Side-chain substitutions in a minibinder against endoribonuclease YbeY

The starting design is a 77-residue minibinder with two helices and two strands, modelled against YbeY from Thermodesulfobacteriota. All structures here are predicted, and every effect comes from comparing computed interfaces, not from measurement.

Target sequence: MKISISDETGGLDGAYKSRLRKIAGTALKNLGLPSGTELSLSFINDRRMRELNREWRKIDRSTDVLSFPQGGGPDYTLLGDIVISIDTAKRHSGKYGNTLHDEIKKLIVHGILHLLGYDHKKKRDKEMMREKESRLMFSIKEL

Starting binder: RRRRIRRLIAEIIFFLRLLRRMQGGKVIIYARDSDDDDDDDEDDEVVVENDPEWLEKARKKLIKLMKELLKIIEEDN

Backbone model:
């Protein structure tokens, strides 16, 4: 797997980036994707996320994750971009009583499933996505 | 300096991927907006269709980013 990480915040050291690459790569492998599959992870602050939301969603607030699929399926070399606000992830981790690391893992898994075309607008699809998320989170729980 | 250059290059590359998506017809965005874990918590899907005015603005934005990168590179030399 080819996992690209961009950190605009400067707060992620190289060892942690390597850990995150292993997490994303393991999740992709467990989903059965080819070893040449590419994924882009971008870590930004709330100000930058708010700018993206204004431009693409026409709302003036931050969110924890945005996912930009590159194409229509898992057979594409580049799945797409997953953009995470570290600031929002920190707030959510404190609110839910989770570590920041656990929160970032959840956002990476959630973003990957969206890039693959899973959605949970319908109750049945929501249950399928939750099941996939749970299995992936279990497979990376020690990472 | 190196960090500024790398960050700007990453921004340009992300923007080029957005341009490629839009030239392919549309950009799809998924977002997670809810703070709650209730059963009605749903992700947001937004589809932005190709728009000639957007493409022209995007071209101007890309040129601006490229000029900023060139300026920083010239300052390092």
């Amino acid at each position: 797997m080819k996992i690209s990480i961009s950190d605009e915040t400067g707060g992620l050291d190289g060892a942690y980036k390597s850990r995150l690459r292993k997490i994303a790569g393991t999740a992709l492998k467990n989903l059965g994707l080819p070893s040449g599959t590419e994924l882009s992870l971008s870590f930004i602050n709330d100000r930058r996320m708010r700018e993206l939301n204004r431009e693409w969603r026409k709302i003036d607030r931050s969110t924890d994750v945005l996912s930009f699929p590159q194409g229509g399926g898992p057979d594409y070399t580049l799945l797409g971009d997953i953009v995470i606000s570290i600031d929002t992830a920190k707030r959510h981790s404190g609110k839910y009583g989770n570590t920041l690391h656990d929160e970032i893992k959840k956002l990476i898994v959630h973003g990957i499933l969206h890039l693959l075309g899973y959605d949970h607008k319908k109750k049945r699809d929501k249950e399928m996505m939750r099941e996939k998320e749970s299995r992936l989170m279990f497979s990376i729980k020690e990472l | 300096r190196r960090r500024r250059i790398r960050r700007l290059i990453a921004e340009i590359i992300f923007f080029l991927r957005l341009l490629r998506r839009m030239q392919g017809g549309k950009v799809i965005i998924y977002a997670r907006d809810s703070d709650d874990d209730d059963d009605d918590d749903e992700d947001d899907e937004v589809v932005v269709e190709n728009d000639p005015e957007w493409l022209e603005k995007a071209r101007k934005k890309l040129i601006k980013l490229m000029k900023e990168l060139l300026k920083i590179i010239e300052e390092d030399n």

The binder's first strand pairs with the target's backbone at Val65 and Ser67. Its first helix lays nonpolar side chains against target Trp56 and Phe68, while its Arg17 and Arg21 form salt bridges with target Asp81. Acidic residues in its loop and second strand reach target Arg57 and a cluster of histidines. Below, substituted residues are always the binder's, and the partners they touch are the target's.

The first mutant is L18Y+Y30S+D33W. Leu18 packs against target Trp56 and Phe68, Tyr30 pairs with Ser67 and rests on Pro69 and His114, and Asp33 forms salt bridges with Arg57 and Arg61. Predicted binding is far weaker, and the starting design stays. No reliable pose emerges, so crowding, lost packing and lost charge pairing are all possible causes.

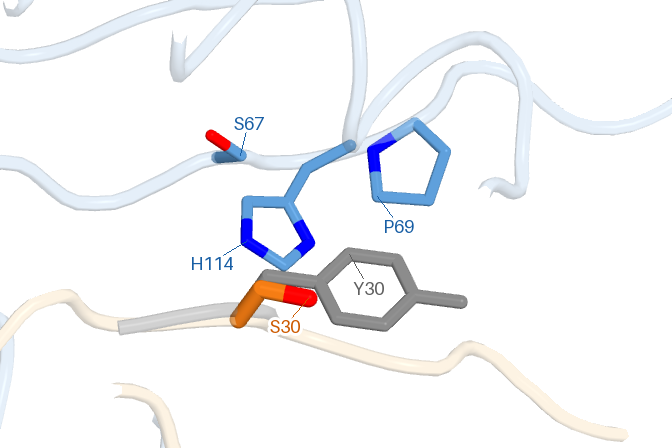
Y30S near Ser67, Pro69 and His114, with the old side chain gray, the new one orange and target residues blue. The close-ups each come from a single predicted structure, whose polar contacts are dashed; the discussion ignores those that don't recur across predictions.

L18V+D39W shortens Leu18 and replaces a loop aspartate that has no steady partner. Computed binding is about the same, and neither substitution is kept. Val18 retains target Trp56 but loses Phe68, while Trp39 lies against His110, Leu113, His120, Met129, Arg130 and Glu133. Gain and loss may cancel.

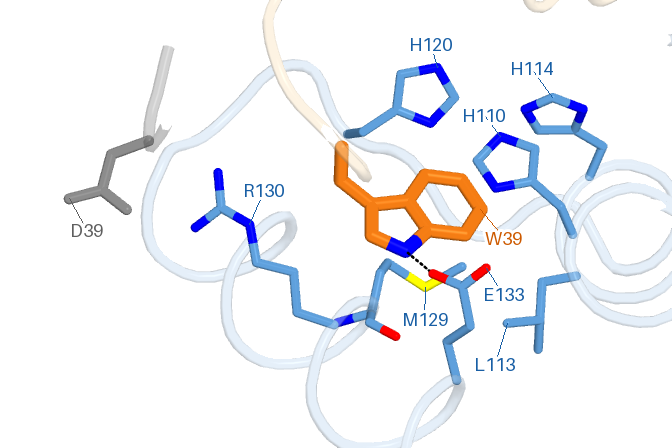
D39W near target His110, His120 and Glu133, with the old binder laid onto the new pose.

In R7V+R32Y+D44T, Arg7 originally touches target Glu8, Arg32 forms a salt bridge with Asp64 and pairs with Val65, and Asp44 forms a salt bridge with Arg57. Predicted affinity is higher, making this the best design so far. Val7 still touches Glu8, and Thr44 hydrogen-bonds to Arg57. Tyr32 adds a backbone hydrogen bond to Asp64 and packing against Leu107. Better strand pairing and nonpolar contact may outweigh the lost salt bridges, though no substitution can be credited alone.

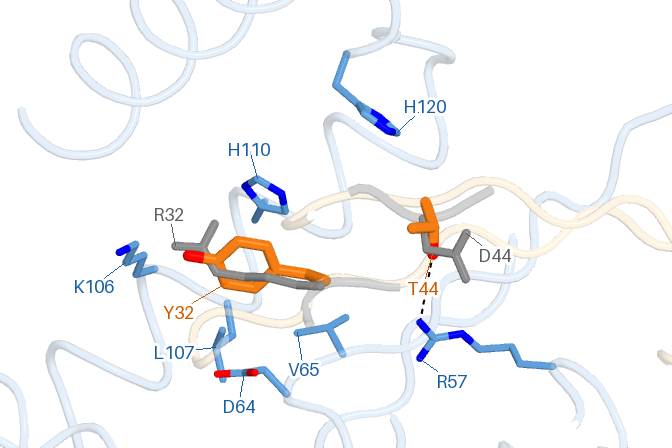
R32Y and D44T among target Arg57, Asp64, Val65, Leu107 and His110.

F15Y+I29V+W54K alters Phe15, which grazes target Arg48 and Glu55; Ile29, which sits on Trp56, Leu66 and Phe68; and Trp54, which contacts Glu55 and Trp56. The combination is predicted to be harmless but is not adopted. Tyr15 and Lys54 hydrogen-bond to Glu55, perhaps offsetting the packing lost at positions 29 and 54.

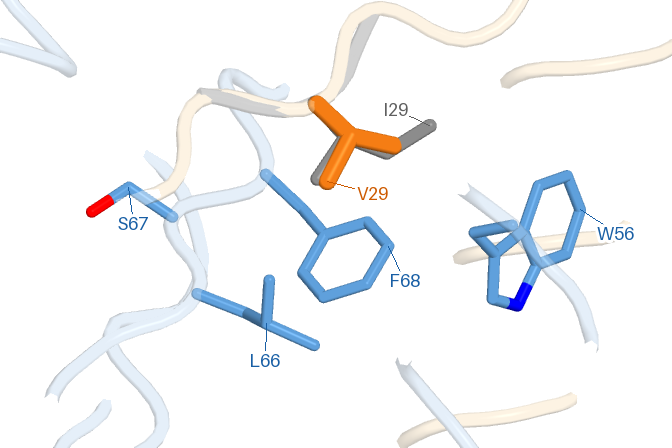
I29V beside target Trp56, Leu66 and Phe68.

R3Q+I29E+Y32H changes Arg3, which touches target Gly10, along with Ile29 on its nonpolar patch and Tyr32 against Leu107 and His110. Computed binding goes down steeply, and the mutant is dropped. With no dependable pose, the cause is uncertain, but burying a glutamate between aromatic rings would be costly.

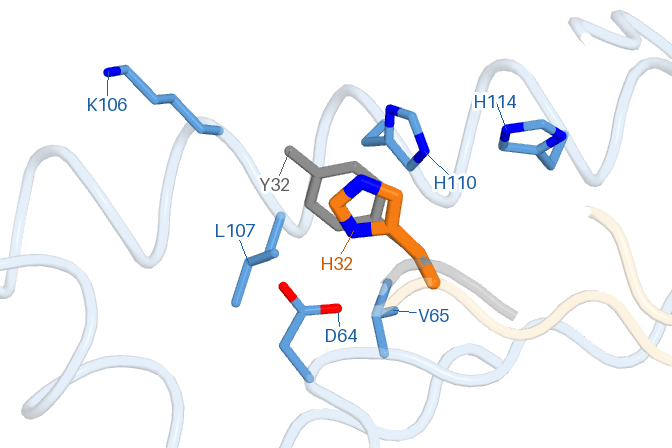
Y32H near target Asp64, Val65, Leu107 and His110.

E11W+I29V replaces Glu11, the salt-bridge partner of target Arg48, and trims Ile29. The pair is computed to be unfavorable and is set aside. Trp11 packs against Ile44, Arg48 and Leu52, while Val29 loses Leu66. In this setting, the new packing may not repay the lost charge pair and the smaller side chain.

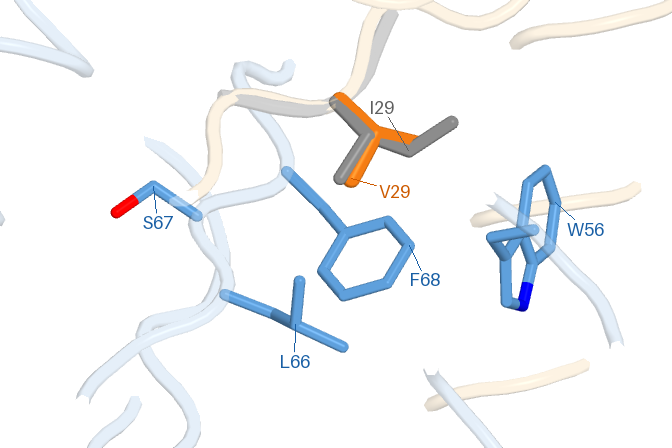
I29V with target Trp56, Leu66, Ser67 and Phe68.

R21A+W54K changes Trp54, next to target Glu55 and Trp56, and Arg21, which bridges to Asp81 and hydrogen-bonds to Gln70 and the backbone of Phe68 and Pro69. Predicted affinity is lower, so neither is kept. Ala21 has no steady partner, and Lys54 approaches the like charge of target Lys58. Since W54K was tolerated in another combination, losing the arginine's network is the likelier cause.

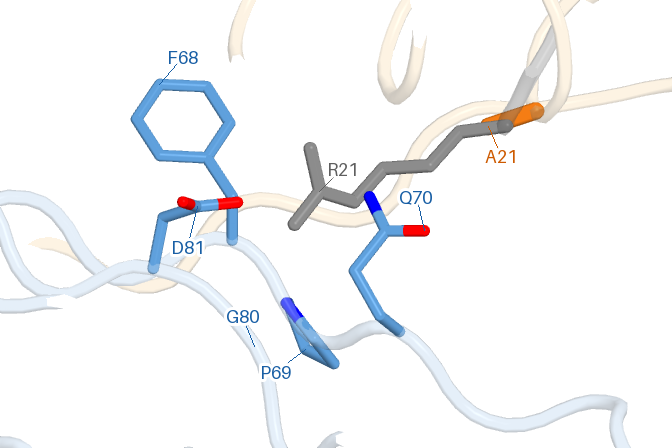
R21A opposite target Phe68, Pro69, Gln70 and Asp81.

R21L+V27A+Y30K replaces the same arginine, along with Val27, which touches target Trp56 and Phe68, and Tyr30, which covers Pro69 and His114. Predicted binding is weaker, and the best design so far stands. Leu21 only leans on Gln70, Ala27 loses contact, and Lys30 keeps the strand pairing but leaves Pro69. Leucine cannot supply arginine's polar bonds, although any of these losses could contribute.

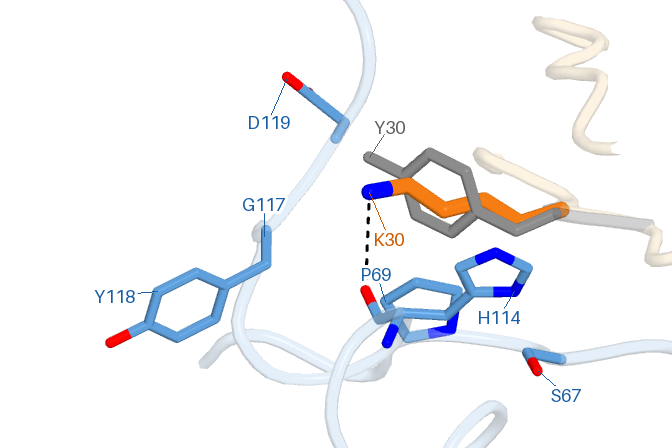
Y30K near target Ser67, Pro69 and His114.

F14Y+R21N+S34G involves Phe14, which lies on target Phe68 and Asp81; Arg21 again; and Ser34, which hydrogen-bonds to Asp64, His92 and Tyr96. The set is predicted to be very harmful and is discarded. No trustworthy pose remains. Asparagine lacks arginine's reach and charge, and glycine may loosen the loop, but these effects cannot be separated.

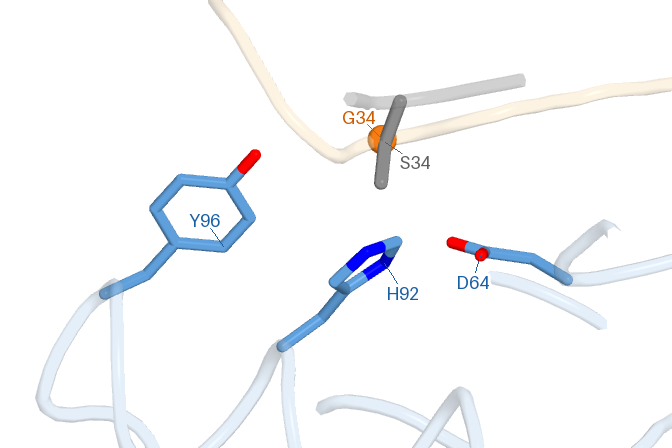
S34G near target Asp64, His92 and Tyr96.

I29V alone removes a methyl group from the side chain lying on target Trp56, Leu66 and Phe68. Computed binding is essentially unchanged, and isoleucine stays. Valine reaches the same partners, suggesting that a smaller nonpolar residue suffices here. This also points to E11W, or the pairing itself, as the liability in E11W+I29V.

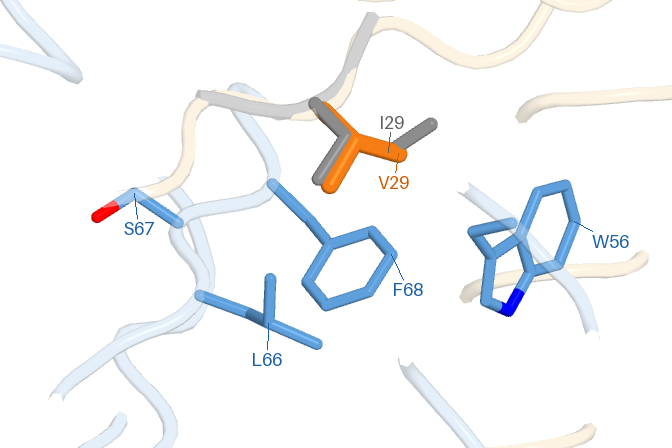
I29V alone against target Trp56, Leu66 and Phe68.

V46T changes a second-strand valine that only brushes target Trp56 and Arg57. Computed binding goes up, and this mutant becomes the best design so far. Threonine is close to valine in shape, but its hydroxyl hydrogen-bonds to Arg57, which probably explains the gain. Binder Ile29 now also packs against that arginine.

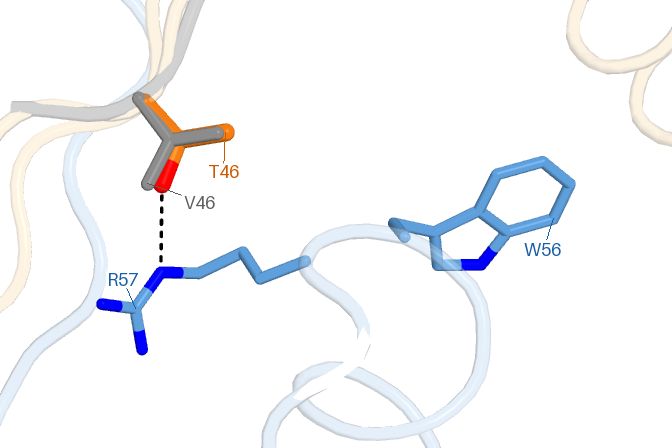
V46T beside target Trp56 and Arg57.

I29V is tried on this new background, where Ile29 touches target Trp56, Arg57 and Phe68. Predicted affinity is lower, so isoleucine is retained. Val29 contacts Leu66 instead of Arg57, and the hydrogen bond from binder Thr46 disappears. Isoleucine may hold the arginine in place for threonine, which would explain why the extra methyl matters only now.

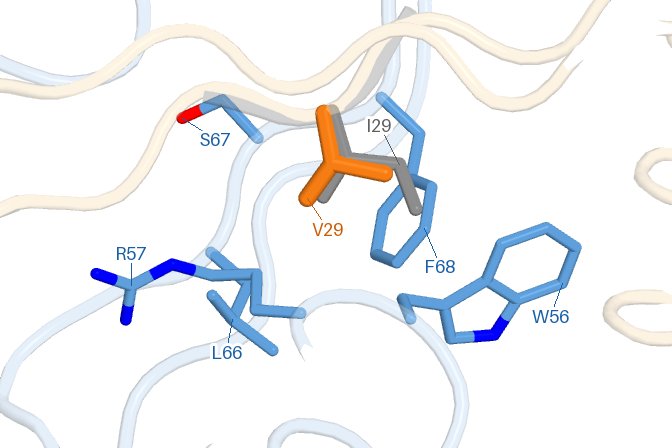
I29V near target Trp56, Arg57, Leu66 and Phe68.

W54K alone replaces a tryptophan that packs against target Trp56 and hydrogen-bonds to its backbone. The substitution is computed to be unfavorable and is not kept. Lys54 finds no steady partner, and binder Thr46 again loses its bond to Arg57. The ring seems to support this arrangement, whereas its loss was tolerated earlier alongside F15Y and I29V.

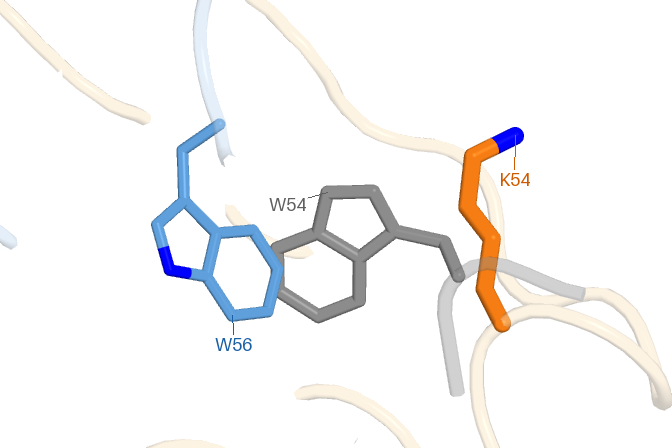
W54K opposite target Trp56.

Y30Q replaces the tyrosine that pairs with target Ser67 and rests on Pro69 and His114. It is predicted to be harmless, with no gain, and tyrosine stays. Gln30 preserves those contacts and adds a hydrogen bond to the His114 backbone, so an aromatic ring appears dispensable here.

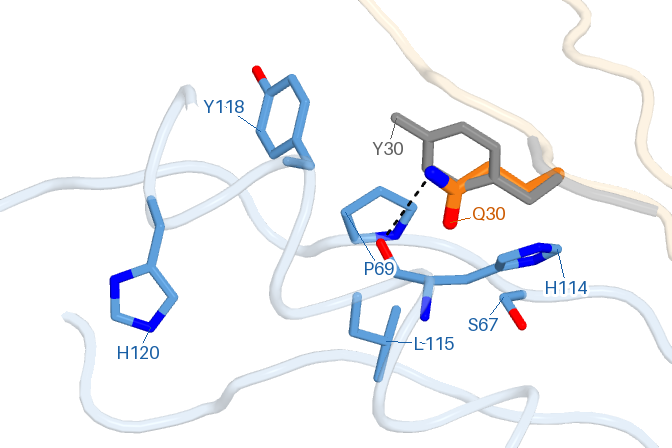
Y30Q near target Ser67, Pro69 and His114.

F15R+A31G changes Phe15, now packed on target Trp56, and Ala31, which lies loosely beside Arg57, Val65 and Leu66. Predicted binding is weaker, and both are rejected. Arg15 trades the ring contact for a salt bridge with Glu55, while Gly31 adds nothing. An exposed charge pair may be poor compensation, and glycine may destabilize the strand.

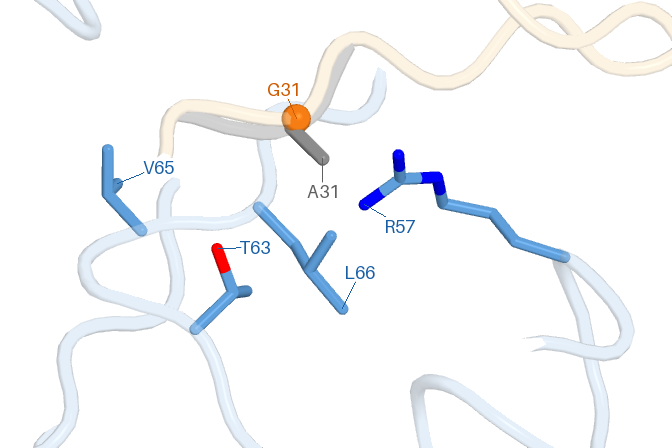
A31G near target Arg57, Thr63, Val65 and Leu66.

E11W+E45K replaces Glu11, which bridges to target Arg48 but lies close to Glu8, and Glu45, which bridges to Lys121. The pair is predicted to be helpful and is carried forward. Trp11 packs on Ile44 and Leu52 and hydrogen-bonds to Glu8, plausibly relieving repulsion between the glutamates. Lys45 faces a like charge in Lys121, so its contacts do not explain the gain. Because E11W fared differently with I29V on an earlier background, the credit remains unassigned.

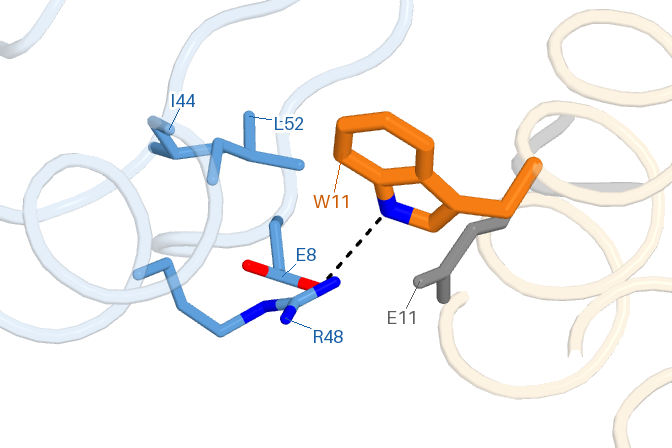
E11W among target Glu8, Ile44, Arg48 and Leu52.

This is the best design overall, carrying R7V+E11W+R32Y+D44T+E45K+V46T. Its interface is confidently modelled, and its predicted binding is far stronger than that of the start.

Final binder: RRRRIRVLIAWIIFFLRLLRRMQGGKVIIYAYDSDDDDDDDEDTKTVVENDPEWLEKARKKLIKLMKELLKIIEEDN

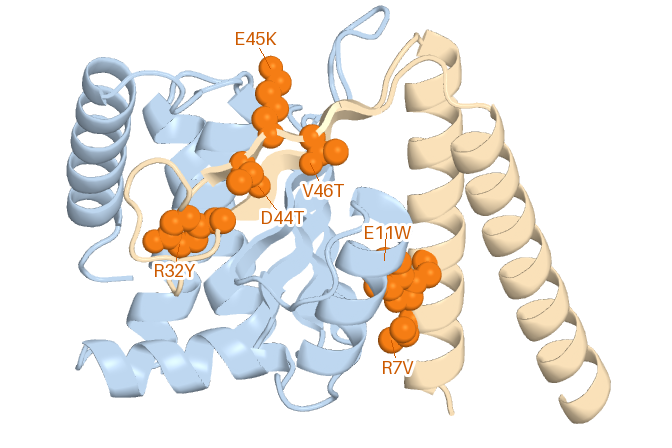
The final complex, with the target pale blue, the binder pale orange and side chains that differ from the start as orange spheres.

The predictions favor a binder that pairs a strand with target residues 64 to 67 and covers Trp56 and Phe68 with nonpolar side chains. The clearest single-position preferences are threonine at binder position 46, hydrogen-bonding to target Arg57, with isoleucine at 29 and tryptophan at 54 alongside it. Arginine at 21 suits target Asp81 and the nearby backbone, and every mutant replacing it has weaker predicted binding, though each carries other changes. Tyrosine at 32, threonine at 44 and tryptophan at 11 have support only in combination, while position 30 accepts tyrosine or glutamine.

The predictions argue against trimming the side chains around target Trp56 and Arg57 once Thr46 is present and, less directly, against a charge at binder position 29 or glycine at 31 or 34. Salt bridges are not all worth preserving, since the best design gives up several for packing and neutral hydrogen bonds.